Mutations in a minibinder against a bacterial TIR domain

The target is a TIR domain-containing protein from Pseudomonadota, possibly represented here by a single domain. The site is a largely helical surface with flanking loops, combining aromatic and charged side chains, and the binder is an 81-residue miniprotein. Nothing here is measured: all structures and effects on binding are computed.

Target sequence: MPKKVFVSHKKEDSGTAAKVAERIKSNGIATYLDVIDDGLASDGPELADHIRKRMSECDQLVAVLSTATKDSWWVPWEIGVASEKDFRIASYAEQYISLPSYLQKWPVLQTMSEVDLYCEYSKRNEQVTVRKMDDAYSADRKSTIFRSGIGEFHKDLARALVAKRRGY

Starting binder sequence: MRRRLTREEREREERFLRLLDVWEAFLRDLPDSVTEAERDKMRAQFRAYAEAEGYFEGRPDLLAKLERINDEVERERRRRQ

Here is the predicted structure of the unmutated complex.
């Protein structure tokens, strides 16, 4: 079964998040659209189980951010968990939003056409990585190839976004 | 002398350290409107999540690293306020 993109957002960004999720679905990639609830689960084991359950069908995260929500305490939490789980990660934020510096480690999408580009690179990267893993002779080798593919995705997409914005 | 880590143990440590980097940046970026009690709750949630994922099994040094980061960030915040 193909894995989903977890489209993470605060309530204030629900309209934009729905558009991003629909654009990802129009590219043939399933989404799990969910609102960050500030009153979510109070203890660690319950929180861990909740996150594990919500993310179990996903292997990608797109965080939808605005000026009002970019400093929300849940954003780095979900991105940190996604990074720990070796997700492909991106943020969606309009061009003039200044993001915290740690978010610049991952690509930032600014338009719906850039969401299309994300989807193109995500599908391409998955296909290449799976082929390399199928040829690998050990589980350790497969794990190394998988993680290398995640890094390549982030680098390749970041370069493609820069090129697209400059007219290429 | 501590035994050498297996590949799986090294990979688990690397995953935790990535999570910890994001956690530290999160703590440092919290707005002043977030109270110490709220920060205490967030720290407890992070520790419990990491414990439930098994990151501290046989690794009291990683728990100690987390606690040092938590203490250092709180000390710096109090000095600035």
């Amino acid at each position: 079964m193909p894995k989903k993109v977890f489209v993470s957002h605060k309530k204030e960004d629900s309209g934009t998040a729905a558009k991003v999720a629909e654009r990802i679905k129009s590219n043939g990639i399933a989404t799990y659209l969910d609102v960050i609830d500030d009153g979510l689960a109070s203890d660690g084991p319950e929180l861990a189980d909740h996150i594990r359950k919500r993310m179990s069908e996903c292997d990608q995260l797109v965080a939808v951010l605005s000026t009002a929500t970019k400093d929300s305490w849940w954003v780095p939490w979900e991105i940190g968990v996604a990074s720990e789980k070796d997700f492909r990660i991106a943020s969606y934020a309009e061009q003039y939003i200044s993001l915290p510096s740690y978010l610049q480690k991952w690509p930032v999408l600014q338009t719906m056409s850039e969401v299309d580009l994300y989807c193109e690179y995500s599908k391409r990267n998955e296909q290449v990585t799976v082929r390399k893993m199928d040829d690998a002779y050990s589980a350790d080798r497969k794990s190394t190839i998988f993680r290398s593919g995640i890094g390549e995705f982030h680098k390749d997409l970041a370069r493609a976004l820069v090129a697209k914005r400059r007219g290429y | 002398m501590r035994r050498r880590l297996t590949r799986e143990e090294r990979e688990r440590e690397e995953r935790f350290l990535r999570l910890l980097d994001v956690w530290e940046a999160f703590l440092r970026d919290l707005p002043d409107s977030v109270t110490e009690a709220e920060r205490d709750k967030m720290r407890a949630q992070f520790r419990a999540y990491a414990e439930a994922e098994g990151y501290f099994e046989g690794r009291p040094d990683l728990l100690a690293k987390l606690e040092r980061i938590n203490d250092e960030v709180e000390r710096e915040r109090r000095r600035r306020q």

Mutations always refer to the binder. Each trial is made from, and compared with, the best design so far, called the reference.

Trial 1 combines R15F, L19F and F26M in the first helix. R15 rests against target E84, L19 against target G80, and F26 against target W73 and P76. The variant likely loses to the reference on binding and is set aside. It has no reliable modelled position on the target, so no one mutation can be blamed.

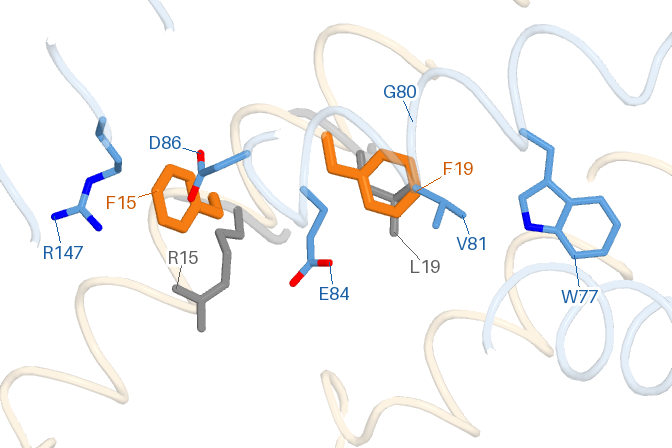
L19F and R15F near target G80, V81 and E84, with old side chains gray, new ones orange and target residues blue. Dashes in these pictures mark polar contacts in a single prediction; the text goes by what most predictions agree on, which may be fewer bonds.

Trial 2 pairs L19M, at the contact with target G80, with Q45H in the second helix, where the glutamine only grazes a target patch including L47, W73 and W77. The pair produces weaker predicted binding and is dropped. Again the complex is too uncertain to show why.

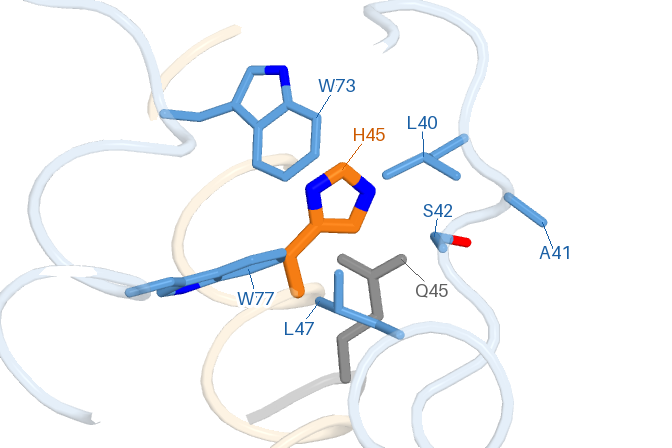
Q45H near target L47, W73 and W77.

Trial 3 makes Q45F, E53S and Y55F. Q45 borders that same patch, E53 forms a salt bridge with target R52 but lies near the like-charged target E84, and loop residue Y55 hydrogen-bonds to that glutamate. The predicted result is a gain in binding, and the variant becomes the reference. F45 lies against target A41, L47, W73, W74 and W77, while S53 and F55 make only slight contact. Binder E14 and R15 gain salt bridges to target R147 and E84, respectively. Covering a hydrophobic patch and relieving charge repulsion may both contribute.

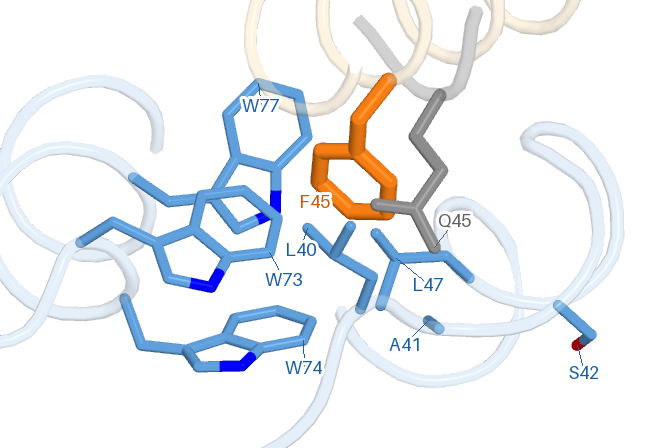
Q45F among target A41, L47, W73, W74 and W77.

Trial 4 introduces V34K at a loop position without stable target contact, and F46W at a second-helix position touching target W77. Together they make the binder bind much better in the prediction, and both are kept. K34 hydrogen-bonds to the backbone of target D71 and leans on that residue and target W73. W46 spans target P76, W77 and G80. The lysine's reach and the larger indole ring plausibly both extend the interface, though their shares cannot be separated.

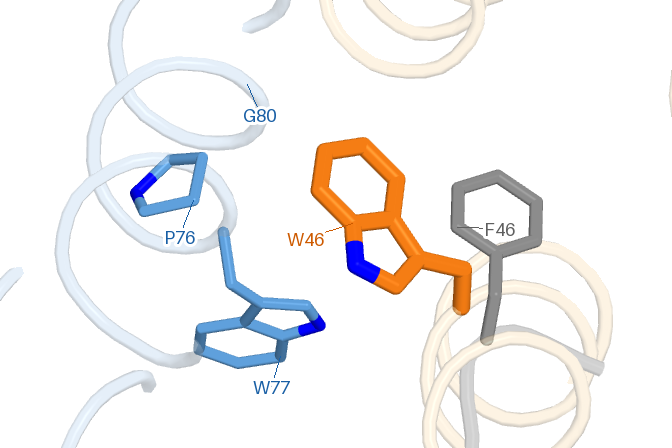
F46W beside target P76, W77 and G80.

Trial 5 makes E14Q, E38W and W46Y. E14 skims target R147, E38 contacts target L40 and W73, and W46 covers target P76, W77 and G80. The variant is expected to be a much weaker binder than the reference and is discarded. No dependable complex emerges; a smaller ring at 46 and added bulk at 38 are both possible causes.

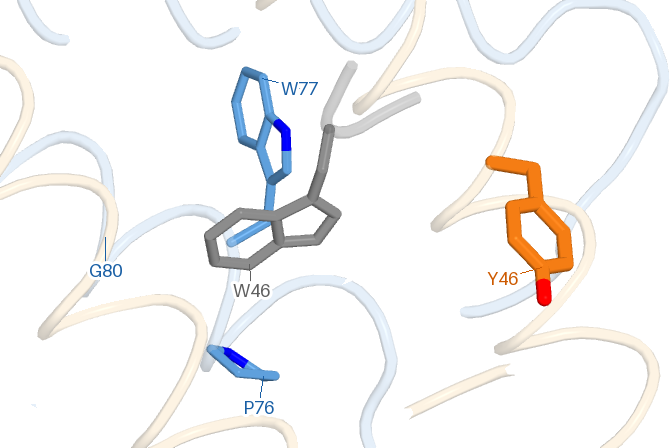
W46Y near target P76, W77 and G80, with the variant overlaid on the earlier design's pose.

Trial 6 combines R18H and K34E. R18 hydrogen-bonds to the backbone of target S83 and E84 and pairs with target D86, while K34 engages target D71 and W73. This variant likely loses by a wide margin, leaving the reference unchanged. Its placement is uncertain, but both mutations remove positive charge beside a target aspartate, and E34 could add repulsion.

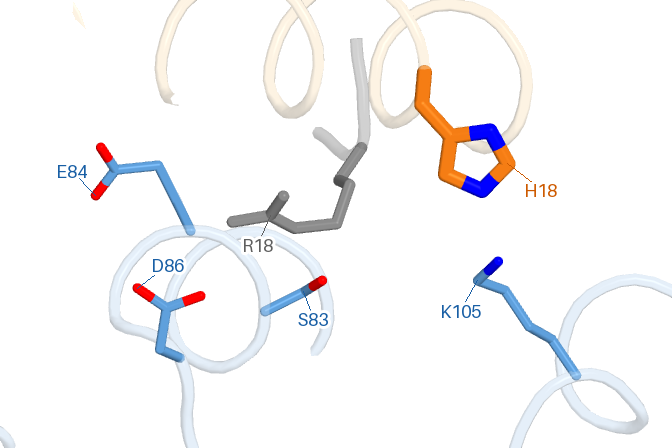
R18H near target S83, E84 and D86.

Trial 7 makes E11S, R39V and F45L. E11 bonds to target S143 and R147, R39 brushes target W73, and F45 now sits against target L40, G44, P45 and W74. The set yields weaker predicted binding and is not retained. S11 keeps only a faint contact with target R147, V39 has none that persists, and L45 shifts to target L47, W73 and W77. The lost polar bonds or the lost aromatic ring could account for the decline.

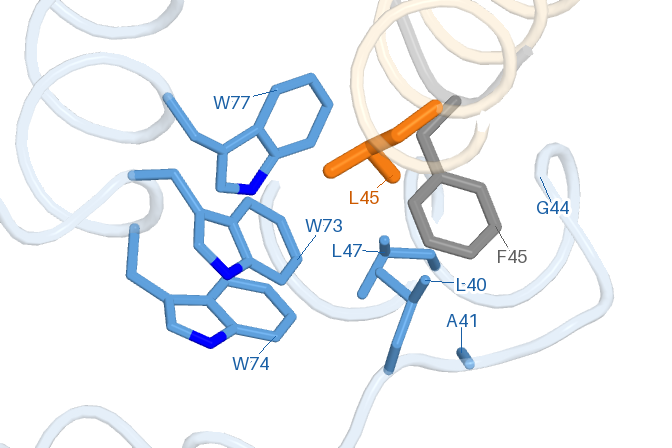
F45L among target L40, L47, W73, W74 and W77.

Trial 8 combines L19F, A52S and S53A. L19 lies on target G80 and E84, while A52 and S53 are at the fringe of target R52. Modelled binding shows a gain, and this variant becomes the reference. F19 keeps the leucine's partners, S52 hydrogen-bonds to target R52, and A53 makes no lasting contact. The new bond may help, as may a flat ring over the exposed backbone at glycine. L19F also appeared in trial 1, so a losing combination need not rule out each member.

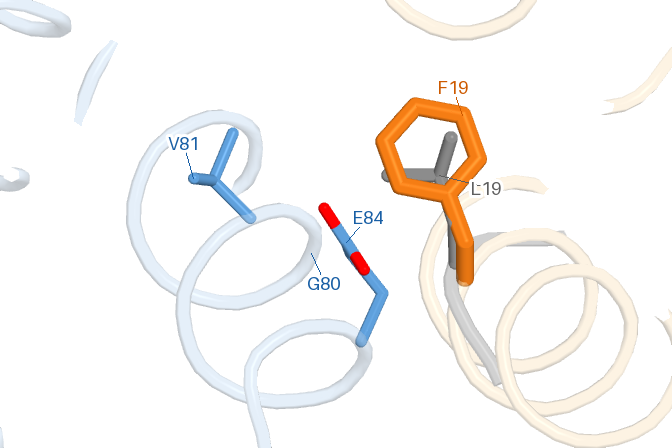
L19F against target G80, V81 and E84.

Trial 9 tests R7P alone, replacing a first-helix arginine that touches target D140 and forms a salt bridge with it. The mutation makes little difference to predicted binding, and R7 stays. Proline still touches the aspartate, suggesting that the salt bridge is dispensable. Proline is also usually better tolerated near the start of a helix, as here.

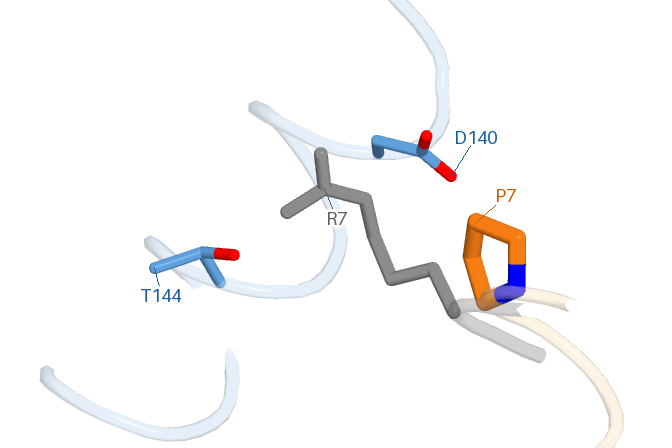
R7P beside target D140 and T144.

Trial 10 pairs V22A and A25Q in the first helix. V22 nestles against target I79, G80 and Y102, and A25 lies on target S101 and Y102, with a backbone hydrogen bond to the serine. The variant is a far weaker binder in the prediction and is rejected. A22 hardly reaches the target, and Q25 retains its neighbours but not the hydrogen bond. Alanine probably leaves a hydrophobic gap, while glutamine may crowd a close approach.

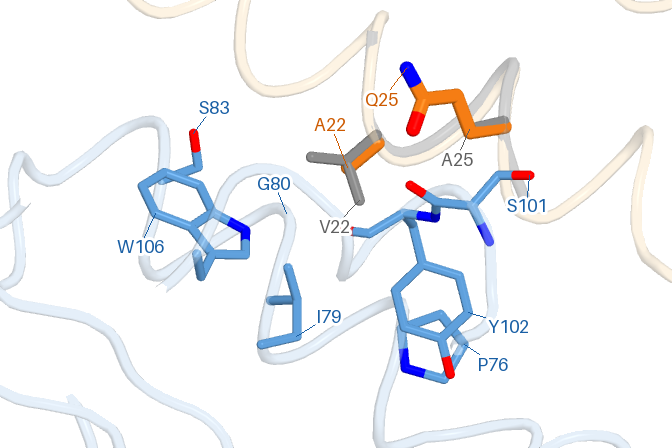
V22A and A25Q near target I79, G80, S101 and Y102.

Trial 11 tests K34Y alone, at the loop contact with target D71 and W73. Against the reference it likely loses heavily, so lysine stays. Y34 still hydrogen-bonds to the backbone of target D71 but no longer lies closely against either residue, and binder A25 and D29 lose contacts with target S101. The hydrogen bond alone seems insufficient; lysine's charge and flexible chain probably suit this acidic and aromatic pair better.

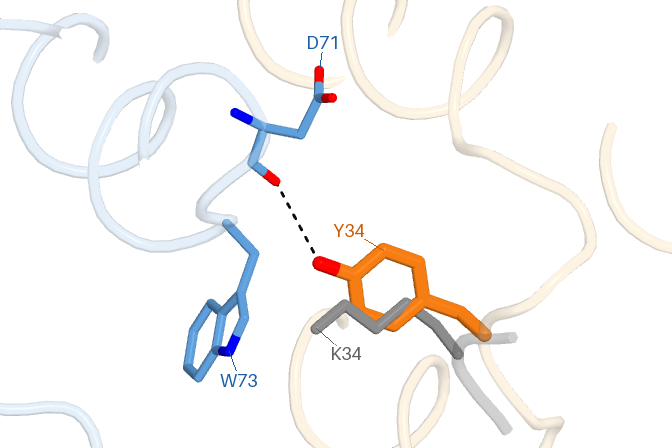
K34Y beside target D71 and W73.

Trial 12 makes R18T, F19Y and F26L. R18 bonds to target S83 and D86, F19 covers target G80 and E84, and F26 meets target W73, P76 and Y102. These changes produce much weaker predicted binding, and none is kept. T18 turns to target K105 and W106, Y19 hydrogen-bonds to target W77, and L26 retains only target P76. The new polar contacts apparently fail to offset the lost arginine bonds and aromatic packing.

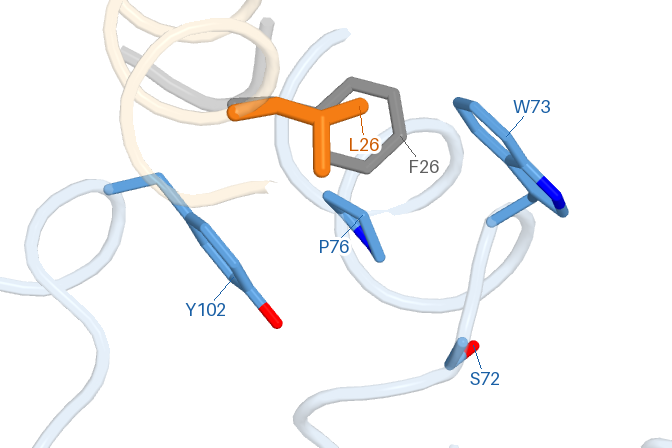
F26L near target W73, P76 and Y102.

Trial 13 combines R7Y, K34V and R39Y. R7 pairs with target D140, K34 holds target D71 and W73, and R39 lightly touches that tryptophan. The computed result is a loss in binding, and the reference stands. Y7 hydrogen-bonds to target S143 and the backbone of target D140, but V34 and Y39 make no stable target contact. Given trial 11, losing the lysine is a plausible cause.

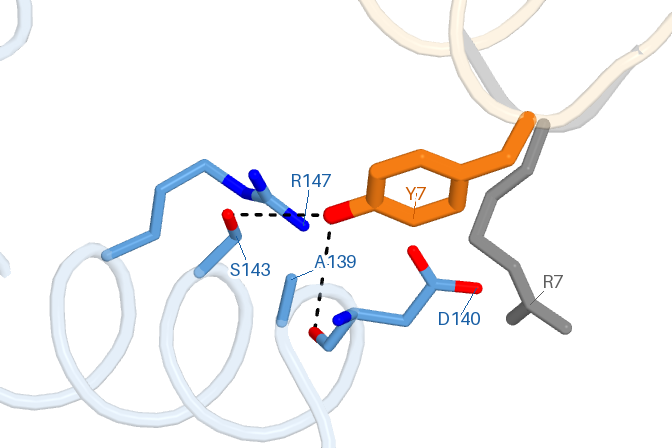
R7Y near target D140 and S143, with the old binder overlaid on the new pose.

Trial 14 makes R7P, K34I and F55L, replacing residues that contact target D140, target D71 and W73, and target E84, respectively. The binder is predicted to bind far worse, and the variant is dropped. It cannot be placed reliably on the target. Since R7P alone was about neutral, suspicion falls on K34I, F55L or the combination.

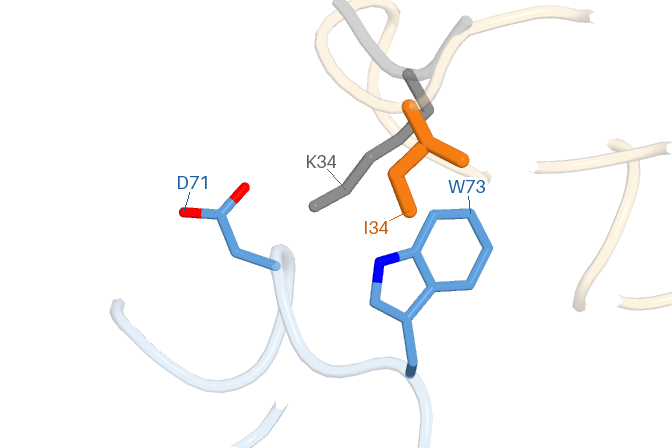
K34I near target D71 and W73, with the variant overlaid on the earlier design's pose.

Trial 15 tests R43A, at a second-helix position with no persistent target contact. The variant is a stronger predicted binder and becomes the reference. A43 also stays clear of the target. Binder F19 gains contact with target V81, but it did so in losing trials 11 and 13 too, so the contacts do not explain the improvement.

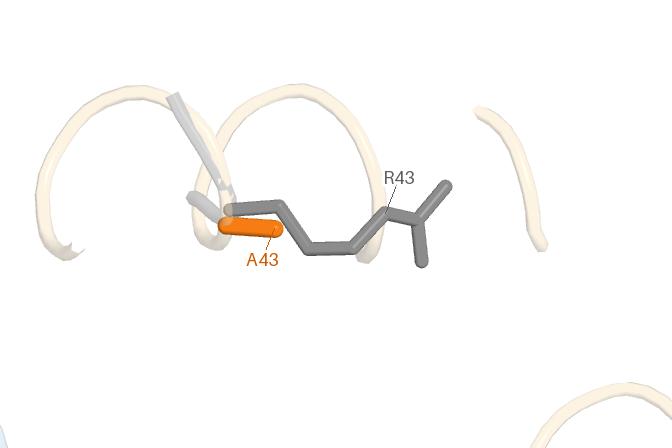
R43A, with no target residue close enough to be drawn.

The trial 15 design is the best overall, with a confidently modelled interface and far better predicted binding than the start. It carries L19F, V34K, R43A, Q45F, F46W, A52S, E53A and Y55F.

Final binder sequence: MRRRLTREEREREERFLRFLDVWEAFLRDLPDSKTEAERDKMAAFWRAYAESAGFFEGRPDLLAKLERINDEVERERRRRQ

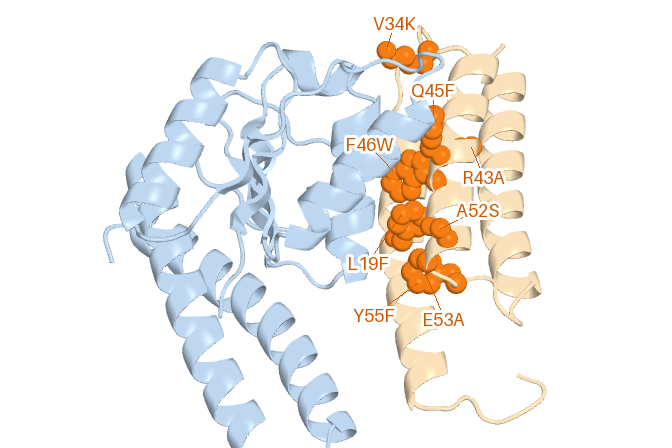
The final complex, with the target pale blue, the binder pale orange and side chains that differ from the start as orange spheres.

The predictions favor a hydrophobic, largely aromatic centre. Binder F19 and W46 cover the target helix around G80, F26 meets target W73, P76 and Y102, and F45 lies against target L40 and W74. Binder Y49, never varied, contacts target W77 and V81. A branched V22 and small A25 fit beside target Y102. Most of these preferences are inferred from combined mutations.

At the rim, the predictions favor complementary polar groups: binder R18 at target D86, E11 at target S143 and R147, S52 at target R52 and, best supported, K34 at target D71 and W73. Alanine is preferred to arginine at binder position 43, while position 7 tolerates proline. The changes to avoid, on this computed evidence, are replacing K34 or R18, shrinking the central hydrophobic side chains and, more tentatively, placing an acidic residue near target E84.